An isoleucine on a helix, with a lysine, a serine and an asparagine nearby, offers a nonpolar foothold among polar neighbours on the MobA-like NTP transferase domain-containing protein of a Thermoprotei archaeon. This protein is the target, and the binder is a 125-residue nanobody.

Target sequence: MYSLIVLAGGFSKRLSNVFKPLVRLKNKPLIEILLSNLNELFKEIIIVVKYYEQKKAIEKTLHYKTNITYVLDDKLFEDGPLVAMYSGAKKAHYHKLFITASDYPFLSAYVVKKLLEKLSDYEAVVPIWPNGYIEPLAASYKKMPLIKYSYEALMKGERRVRAPLNYMKTYYVNVYELTYTPEIVFHNINTEKDLMLAEKIIEKFSVGSSPNHPS

Starting nanobody: QVQLQESGGGLVQAGGSLRLSCAASGGTSSLNNMGWFRQAPGKEREFVAASIKLLDLTYYADSVRGRFTISRDNAKNTVYLEMNSLKPEDTAVYYCAATRHFSLVVGEPEEYDFWGQGTQVTVSS

A model of the two together, with the target as the first chain:
């Protein structure tokens, strides 16, 4: 059984003056799209936020009956994505975790399942691009090693999610081994440009399918 | 257990039209992606069209864009493929495919959990 951890908090989690998990793509909030992709894979869903108001905003938007647990960042550490990941991992009940953020709206359940299945021999399985960039917020982790090494990194003042990976038995899997279209699956929305590209990805397929717009 | 049954295949002359249907049964209320693939003799299975319930999207392979139209009746758990201006190169077995999860990666057969037996479409010149 698997736990899903979604990092949905942080001070700079706004896009277009909207709390980013609630930014709309084709009239659906990003976090709703992500959960719709993955809901059948996980018995437990943990959403990590920084402020109680963020929890309330997400709860109001999500109408699913569910096993969603909301977690606030551990207040002993400075703000950052590593403390959010650590805080979520501490609350998880299952040994195998998938950790992501609402800004990956196109993650496919099939790719996520592949990442979870590869975890048996490793403590972390992390997608890697040919140019060396990694996707630590679209990756699978064993709970106890992640808690240990995230805590040790936080005690040293680290804030980045990649910090514990240097101490874990990590398998870096090439994104093209996971899917033929990783540019779609791992599309990440951080800026207005990224949101426009996401709209263009959807619009390109929709425009190409319209009987009124033959190519 | 989801079961997909295609119908509507047959023989048609070039320039003609056919309508394929795929009826889903056996716990189908959660199907999100439904679509069509085709396979000609000696070739790999290729993507034709897909309908995505979440976001209400449709997608087409370049080779059929403007000629084929996919539509969906969620109340009947049925997906349709209207095929117009048919060409001899459209000759293939057409397979219905479906899955419960959302994915924009519609062209990869691995993204679909359920498959029909297929229906033959033959376009004579």
């Amino acid at each position: 059984m698997y736990s899903l951890i979604v990092l949905a908090g942080g001070f700079s989690k706004r896009l277009s003056n909207v709390f980013k998990p609630l930014v709309r793509l084709k009239n659906k909030p990003l976090i709703e799209i992500l959960l719709s992709n993955l809901n059948e894979l996980f018995k437990e869903i943990i959403i990590v936020v920084k402020y109680y108001e963020q929890k309330k905003a997400i709860e109001k938007t999500l109408h699913y009956k569910t096993n969603i647990t909301y977690v606030l960042d551990d207040k002993l550490f400075e703000d950052g994505p590593l403390v959010a990941m650590y805080s979520g991992a501490k609350k998880a009940h299952y040994h195998k975790l998938f950790i992501t953020a609402s800004d990956y709206p196109f993650l496919s359940a099939y790719v996520v399942k592949k990442l979870l299945e590869k975890l048996s021999d490793y403590e972390a399985v992390v997608p890697i691009w040919p140019n060396g960039y990694i996707e630590p917020l679209a990756a699978s982790y064993k709970k106890m090693p992640l808690i240990k090494y995230s805590y040790e990194a936080l005690m040293k003042g680290e804030r980045r999610v990649r910090a514990p990976l240097n101490y874990m038995k990590t398998y870096y899997v090439n994104v093209y081994e996971l899917t033929y279209t990783p540019e779609i699956v791992f599309h990440n929305i951080n800026t207005e440009k990224d949101l426009m590209l996401a709209e263009k990805i959807i619009e390109k397929f929709s425009v190409g399918s319209s009987p009124n717009h033959p190519s | 257990q989801v079961q997909l049954q295609e119908s509507g295949g047959g023989l048609v002359q070039a320039g003609g039209s056919l309508r394929l249907s795929c009826a889903a049964s056996g716990g189908t209320s959660s199907l999100n992606n439904m679509g069509w693939f085709r396979q000609a003799p000696g070739k790999e299975r290729e993507f034709v069209a897909a309908s995505i319930k979440l976001l209400d999207l449709t997608y087409y392979a370049d080779s059929v864009r403007g000629r084929f139209t996919i539509s969906r009746d969620n109340a009947k758990n049925t997906v349709y493929l209207e095929m117009n201006s048919l060409k001899p190169e459209d000759t293939a077995v057409y397979y219905c495919a479906a899955t419960r999860h959302f994915s924009l990666v519609v062209g990869e057969p691995e993204e679909y959990d359920f498959w029909g037996q297929g229906t033959q479409v033959t376009v004579s010149s």

Numbering runs sequentially along each chain and follows no antibody scheme. All structures and binding effects here are computed, so experiments might show otherwise.

The isoleucine is target I33, where the binder's CDR2 and CDR3 loops meet. CDR2 (here positions 54 to 59) also reaches target I202 and F205, while CDR3 (here 100 to 111) extends across target E40, F106, Y110 and Y180. Replacements are always in the binder, and the residues they touch belong to the target.

The first mutant is L54->W/F102->Y. At the start, L54 lies against target I33 and S36, and F102 against I33, N37 and F106. The predicted effect on binding is negative. No reliable pose emerges. Both side chains grow and may crowd I33, but their effects cannot be separated.

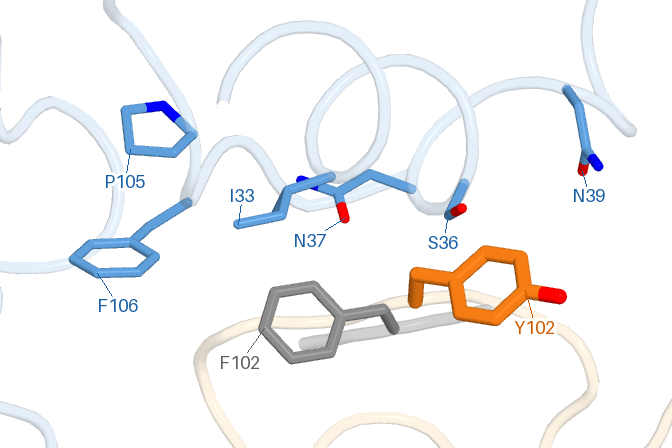
F102->Y is laid onto the earlier pose near target I33, N37 and F106, with the old side chain gray, the new one orange and target residues blue. These views use one predicted model apiece and draw its polar contacts as dashes; the text follows the consensus of the predictions, so the two can differ.

H101->I/E110->V replaces a histidine resting on target A109 and a glutamate resting on Y110. The pair is expected to lower affinity. The nanobody cannot be placed with confidence; perhaps one of these positions needs a polar group or a longer reach.

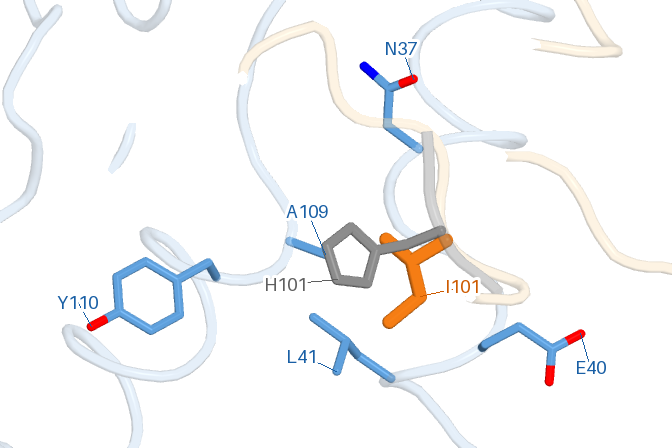
H101->I appears beside target N37, E40, L41 and A109.

L54->V shortens the leucine that meets target I33 and S36. Modelling suggests that the binder loses affinity. Its placement is uncertain, but valine, branching close to the backbone, plausibly falls short of the helix.

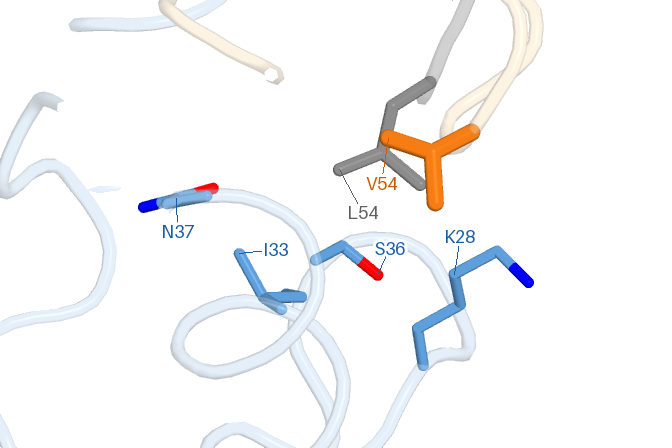
L54->V is shown with target K28, I33 and S36.

In S103->N/L104->F, the original serine grazes target S108, and the leucine sits against F106 and I184. The computed effect on binding is unfavourable. There is no dependable structure to inspect, though a rigid ring may fit this nonpolar patch less well than leucine, or the asparagine may be responsible.

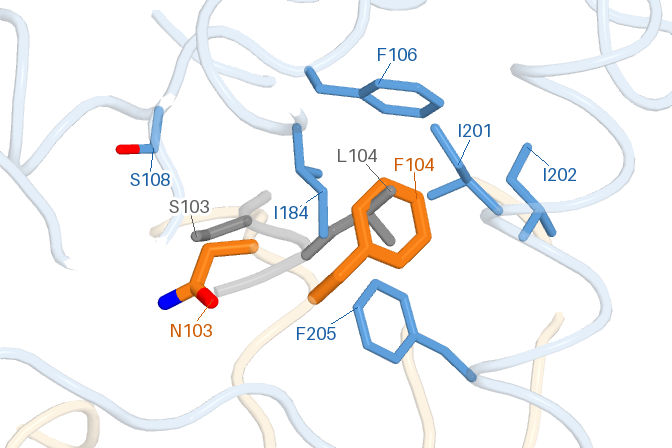
S103->N/L104->F is drawn near target F106, S108 and I184.

Y59->N/S103->M removes a ring that contacts target F205 and again enlarges the serine beside S108. These replacements are expected to weaken binding. No clear pose is available to explain why, and the starting nanobody remains the best design so far.

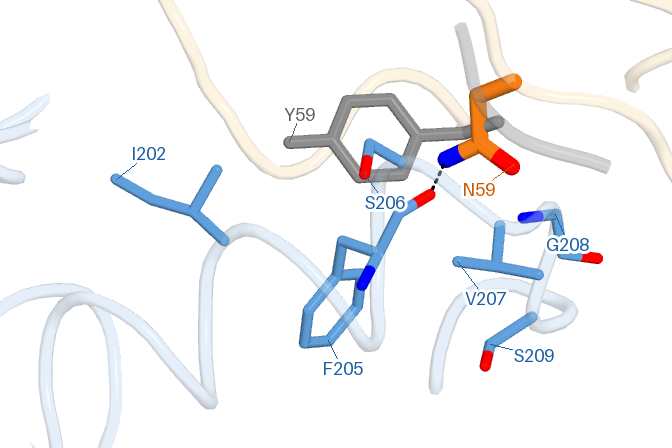
Y59->N appears with target I202, F205 and S206.

R100->Y/E108->N changes an arginine lying on target E40 and a glutamate that touches Y180 and hydrogen-bonds to its backbone. Modelling suggests that the binder roughly retains its affinity, and the mutant is not kept. In a shifted pose, binder Y100 still meets E40, while N108 only brushes target Y110. Neither original charge appears essential, although opposing effects could cancel.

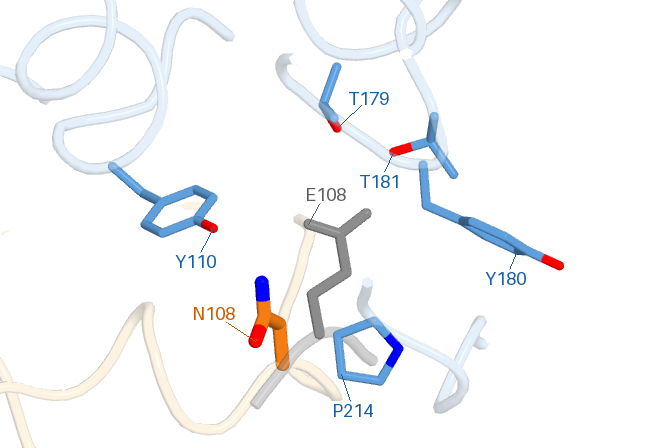
E108->N is shown near target Y110, T179 and Y180.

F102->M exchanges the ring among target I33, N37 and F106 for a flexible thioether. The predicted effect on binding is positive, and this becomes the best design so far. The nanobody shifts, M102 settles against N37, and binder L54 leaves S36. The contacts alone do not explain the gain; a slimmer side chain may let the loop sit more comfortably.

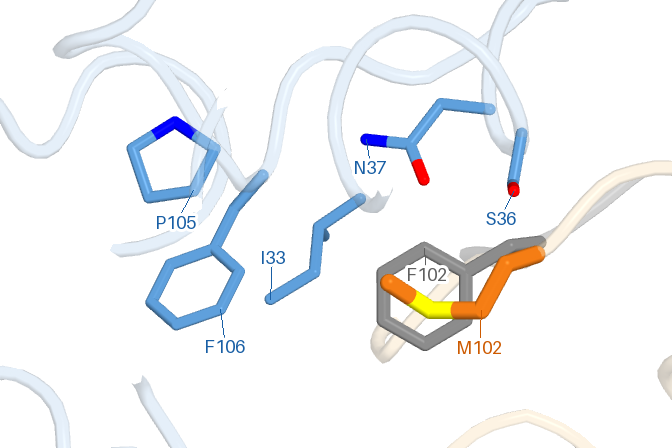
F102->M is drawn among target I33, N37 and F106.

On that background comes D56->F/L57->G. The aspartate has no lasting partner, whereas the leucine touches target I202. The pair is expected to lower affinity sharply. No trustworthy pose results. Glycine removes a nonpolar side chain and may loosen CDR2, though losing the aspartate could also disturb the loop.

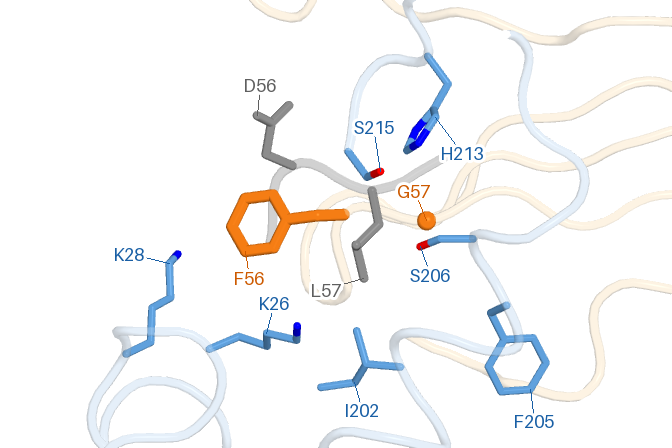
D56->F/L57->G appears near target K26, K28, I202 and F205.

L55->F/V105->L enlarges a leucine lying against target K28 and I33 and a valine skimming T181 and V185. Modelling suggests that the binder gains affinity, and both replacements are carried forward. F55 spans K26, K28, I33 and I202, while L105 remains peripheral. Binder L104 trades I184 for I202, and binder L57 and R65 lose I202 and G208, respectively. The ring is the likelier contributor, since isoleucines and the hydrocarbon stems of lysines suit a broad nonpolar face, but it is not tested alone.

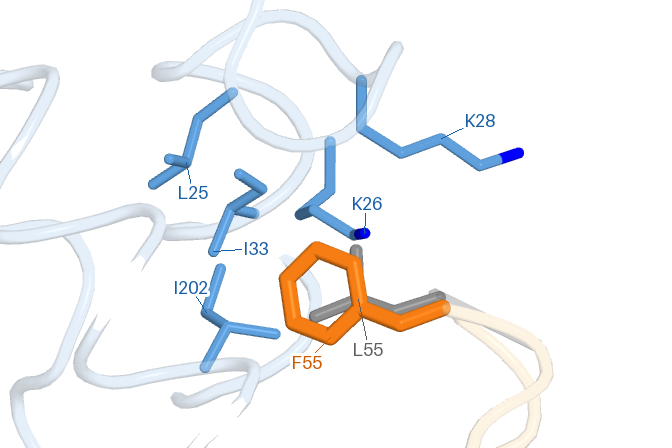
L55->F is shown among target K26, K28, I33 and I202.

R100->S trims the arginine that rests on target E40. The computed effect on binding is about neutral, so arginine stays. Serine makes only glancing contact with S36, N39 and E40, while binder H101 gives up E40 and hydrogen-bonds to the backbone of N39. As with tyrosine here, a positive charge seems dispensable.

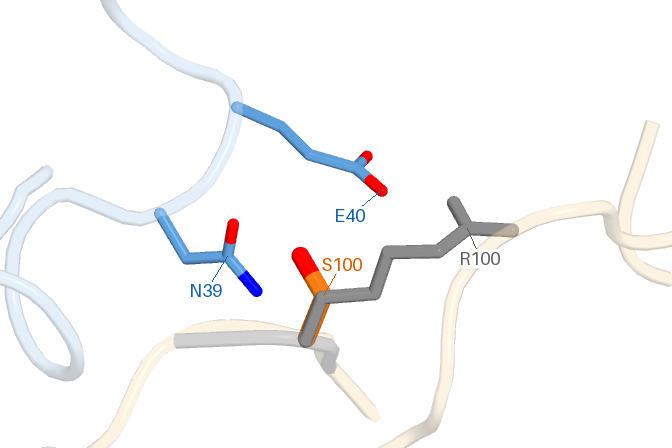
R100->S appears beside target N39 and E40.

L54->H/F55->M alters a leucine now touching target K28, I33 and S36, together with the ring spanning K26, K28, I33 and I202. The pair is expected to reduce affinity greatly. The pose becomes uncertain. A polar imidazole and a narrower methionine may cover I33 poorly, though either could dominate the loss.

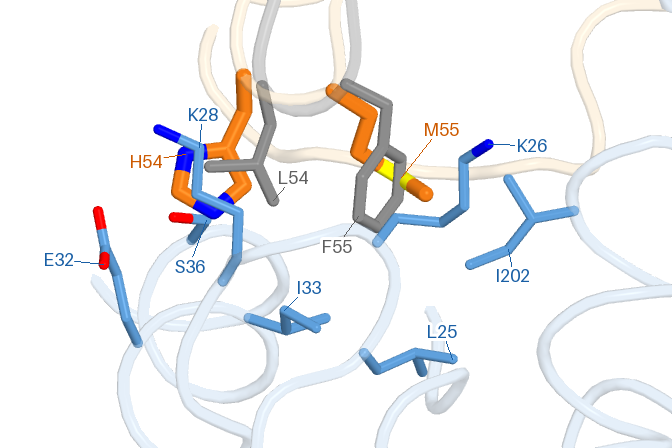
L54->H/F55->M is laid onto the earlier pose near target K28, I33 and I202.

E110->F puts a ring in place of the glutamate against target Y110. Modelling suggests that the binder loses affinity. F110 still meets only Y110, and binder Y59 loses a hydrogen bond to the backbone of target I202. Phenylalanine apparently sacrifices a polar group without finding another partner.

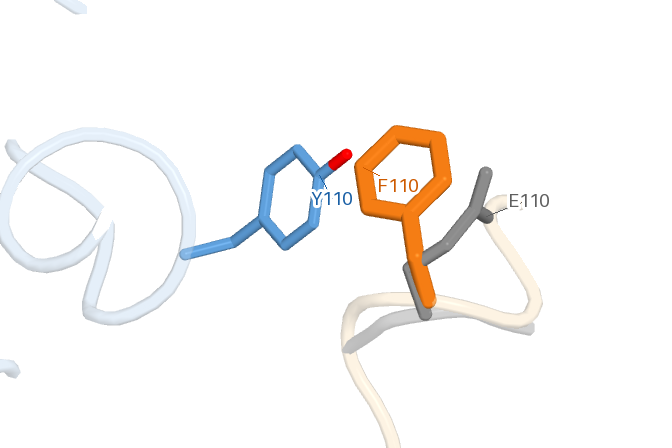
E110->F is drawn with target Y110.

L54->F/E110->W enlarges both the leucine on target K28, I33 and S36 and that same glutamate on Y110. The predicted effect on binding is favourable, making this the best design so far. F54 adds E32 to the leucine's contacts, and W110 bridges Y110 and Y180. The phenyl ring may cover the helix more fully, and the indole reaches a second tyrosine that phenylalanine misses. Neither replacement can be credited alone.

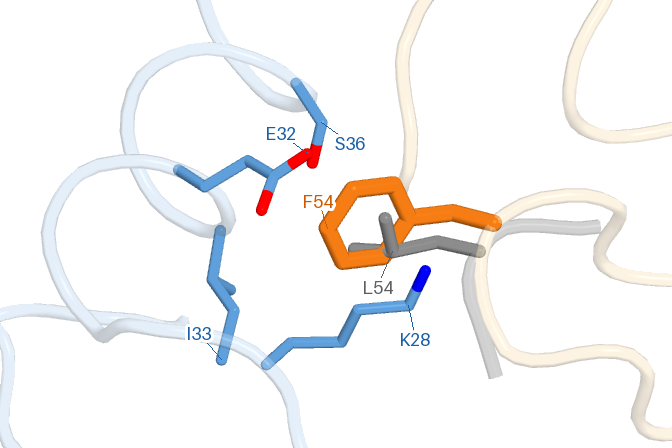
L54->F appears among target K28, E32, I33 and S36.

V106->G removes a side chain that has no persistent contact with the target. The replacement is expected to lower affinity. Glycine finds no partner either, but the pose moves and binder H101 loses its hydrogen bond to the backbone of target N37. Valine probably helps hold CDR3 in shape.

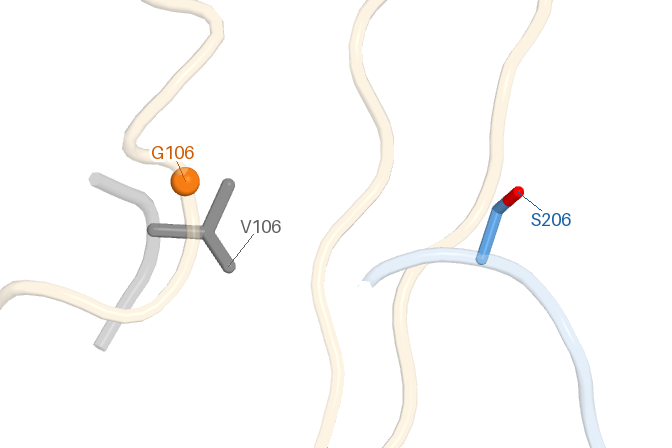
V106->G is shown with target S206.

Y59->G deletes the ring lying on target F205. Modelling suggests that the binder keeps about the same affinity, and the replacement is not adopted. Glycine hardly reaches F205, but the nanobody shifts so that its L57 and V106 meet that ring, perhaps compensating. The earlier loss with Y59->N/S103->M therefore need not reflect the missing tyrosine.

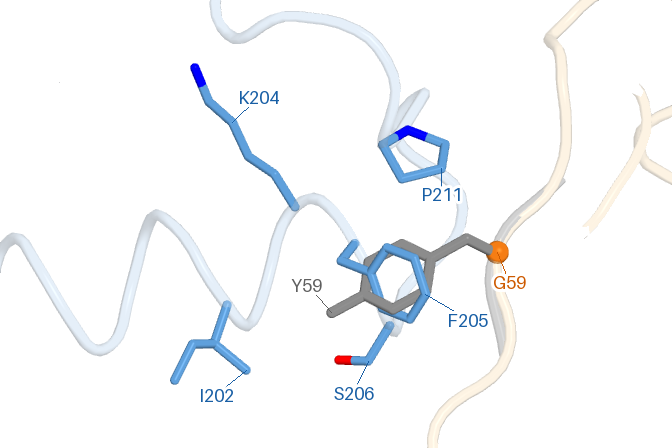
Y59->G is drawn near target I202, F205 and S206.

F55->Y/E108->I adds a hydroxyl to the ring among target K26, K28, I33 and I202, and replaces a glutamate that now only grazes Y180 and H213. The predicted effect on binding is strongly negative. No convincing pose is found. Burying a hydroxyl beside isoleucines may be costly, although the replacement at 108 could contribute.

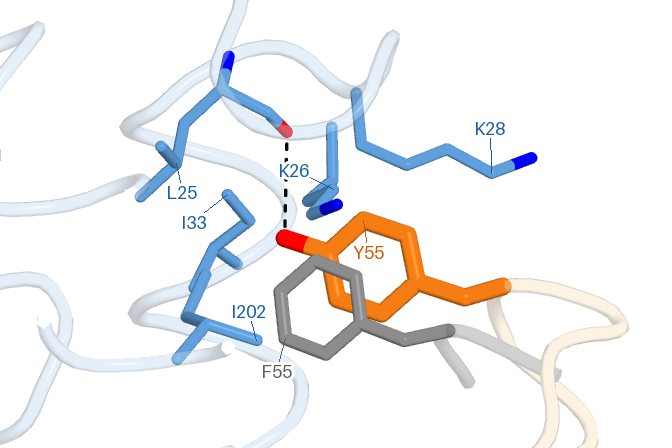
F55->Y appears among target L25, K26, K28, I33 and I202.

The best design overall carries L54->F/L55->F/F102->M/V105->L/E110->W. It is predicted to bind far better than the starting nanobody, and its interface is modelled with confidence.

Final nanobody: QVQLQESGGGLVQAGGSLRLSCAASGGTSSLNNMGWFRQAPGKEREFVAASIKFFDLTYYADSVRGRFTISRDNAKNTVYLEMNSLKPEDTAVYYCAATRHMSLLVGEPWEYDFWGQGTQVTVSS

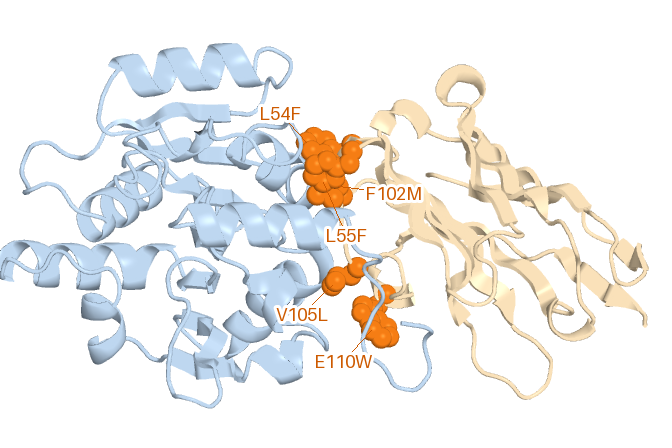
The final complex shows the target in pale blue and the binder in pale orange, with side chains that differ from the start as orange spheres.

For this target, the predictions favour broad nonpolar cover over I33 and the neighbouring lysine stems, supplied by phenylalanines at binder positions 54 and 55. In CDR3 they favour flexible methionine over phenylalanine at 102. Two hydrogen bonds anchor that loop to the target's backbone, one from binder H101 to N37 and one from the backbone of M102 to S36. Further along, binder L104 covers target F106 and I202, the large ring of W110 spans Y110 and Y180, and E111 hydrogen-bonds to S108. Binder positions 59 and 100 touch the target but can accept much smaller residues.

The predictions argue against valine at binder position 54, phenylalanine at 110 and glycine at 106, where a residue without steady contacts still matters. Less certainly, because the evidence comes from paired replacements, they also discourage rings bearing polar groups at 54, 55 and 102, glycine at 57, and larger side chains at 103 and 104.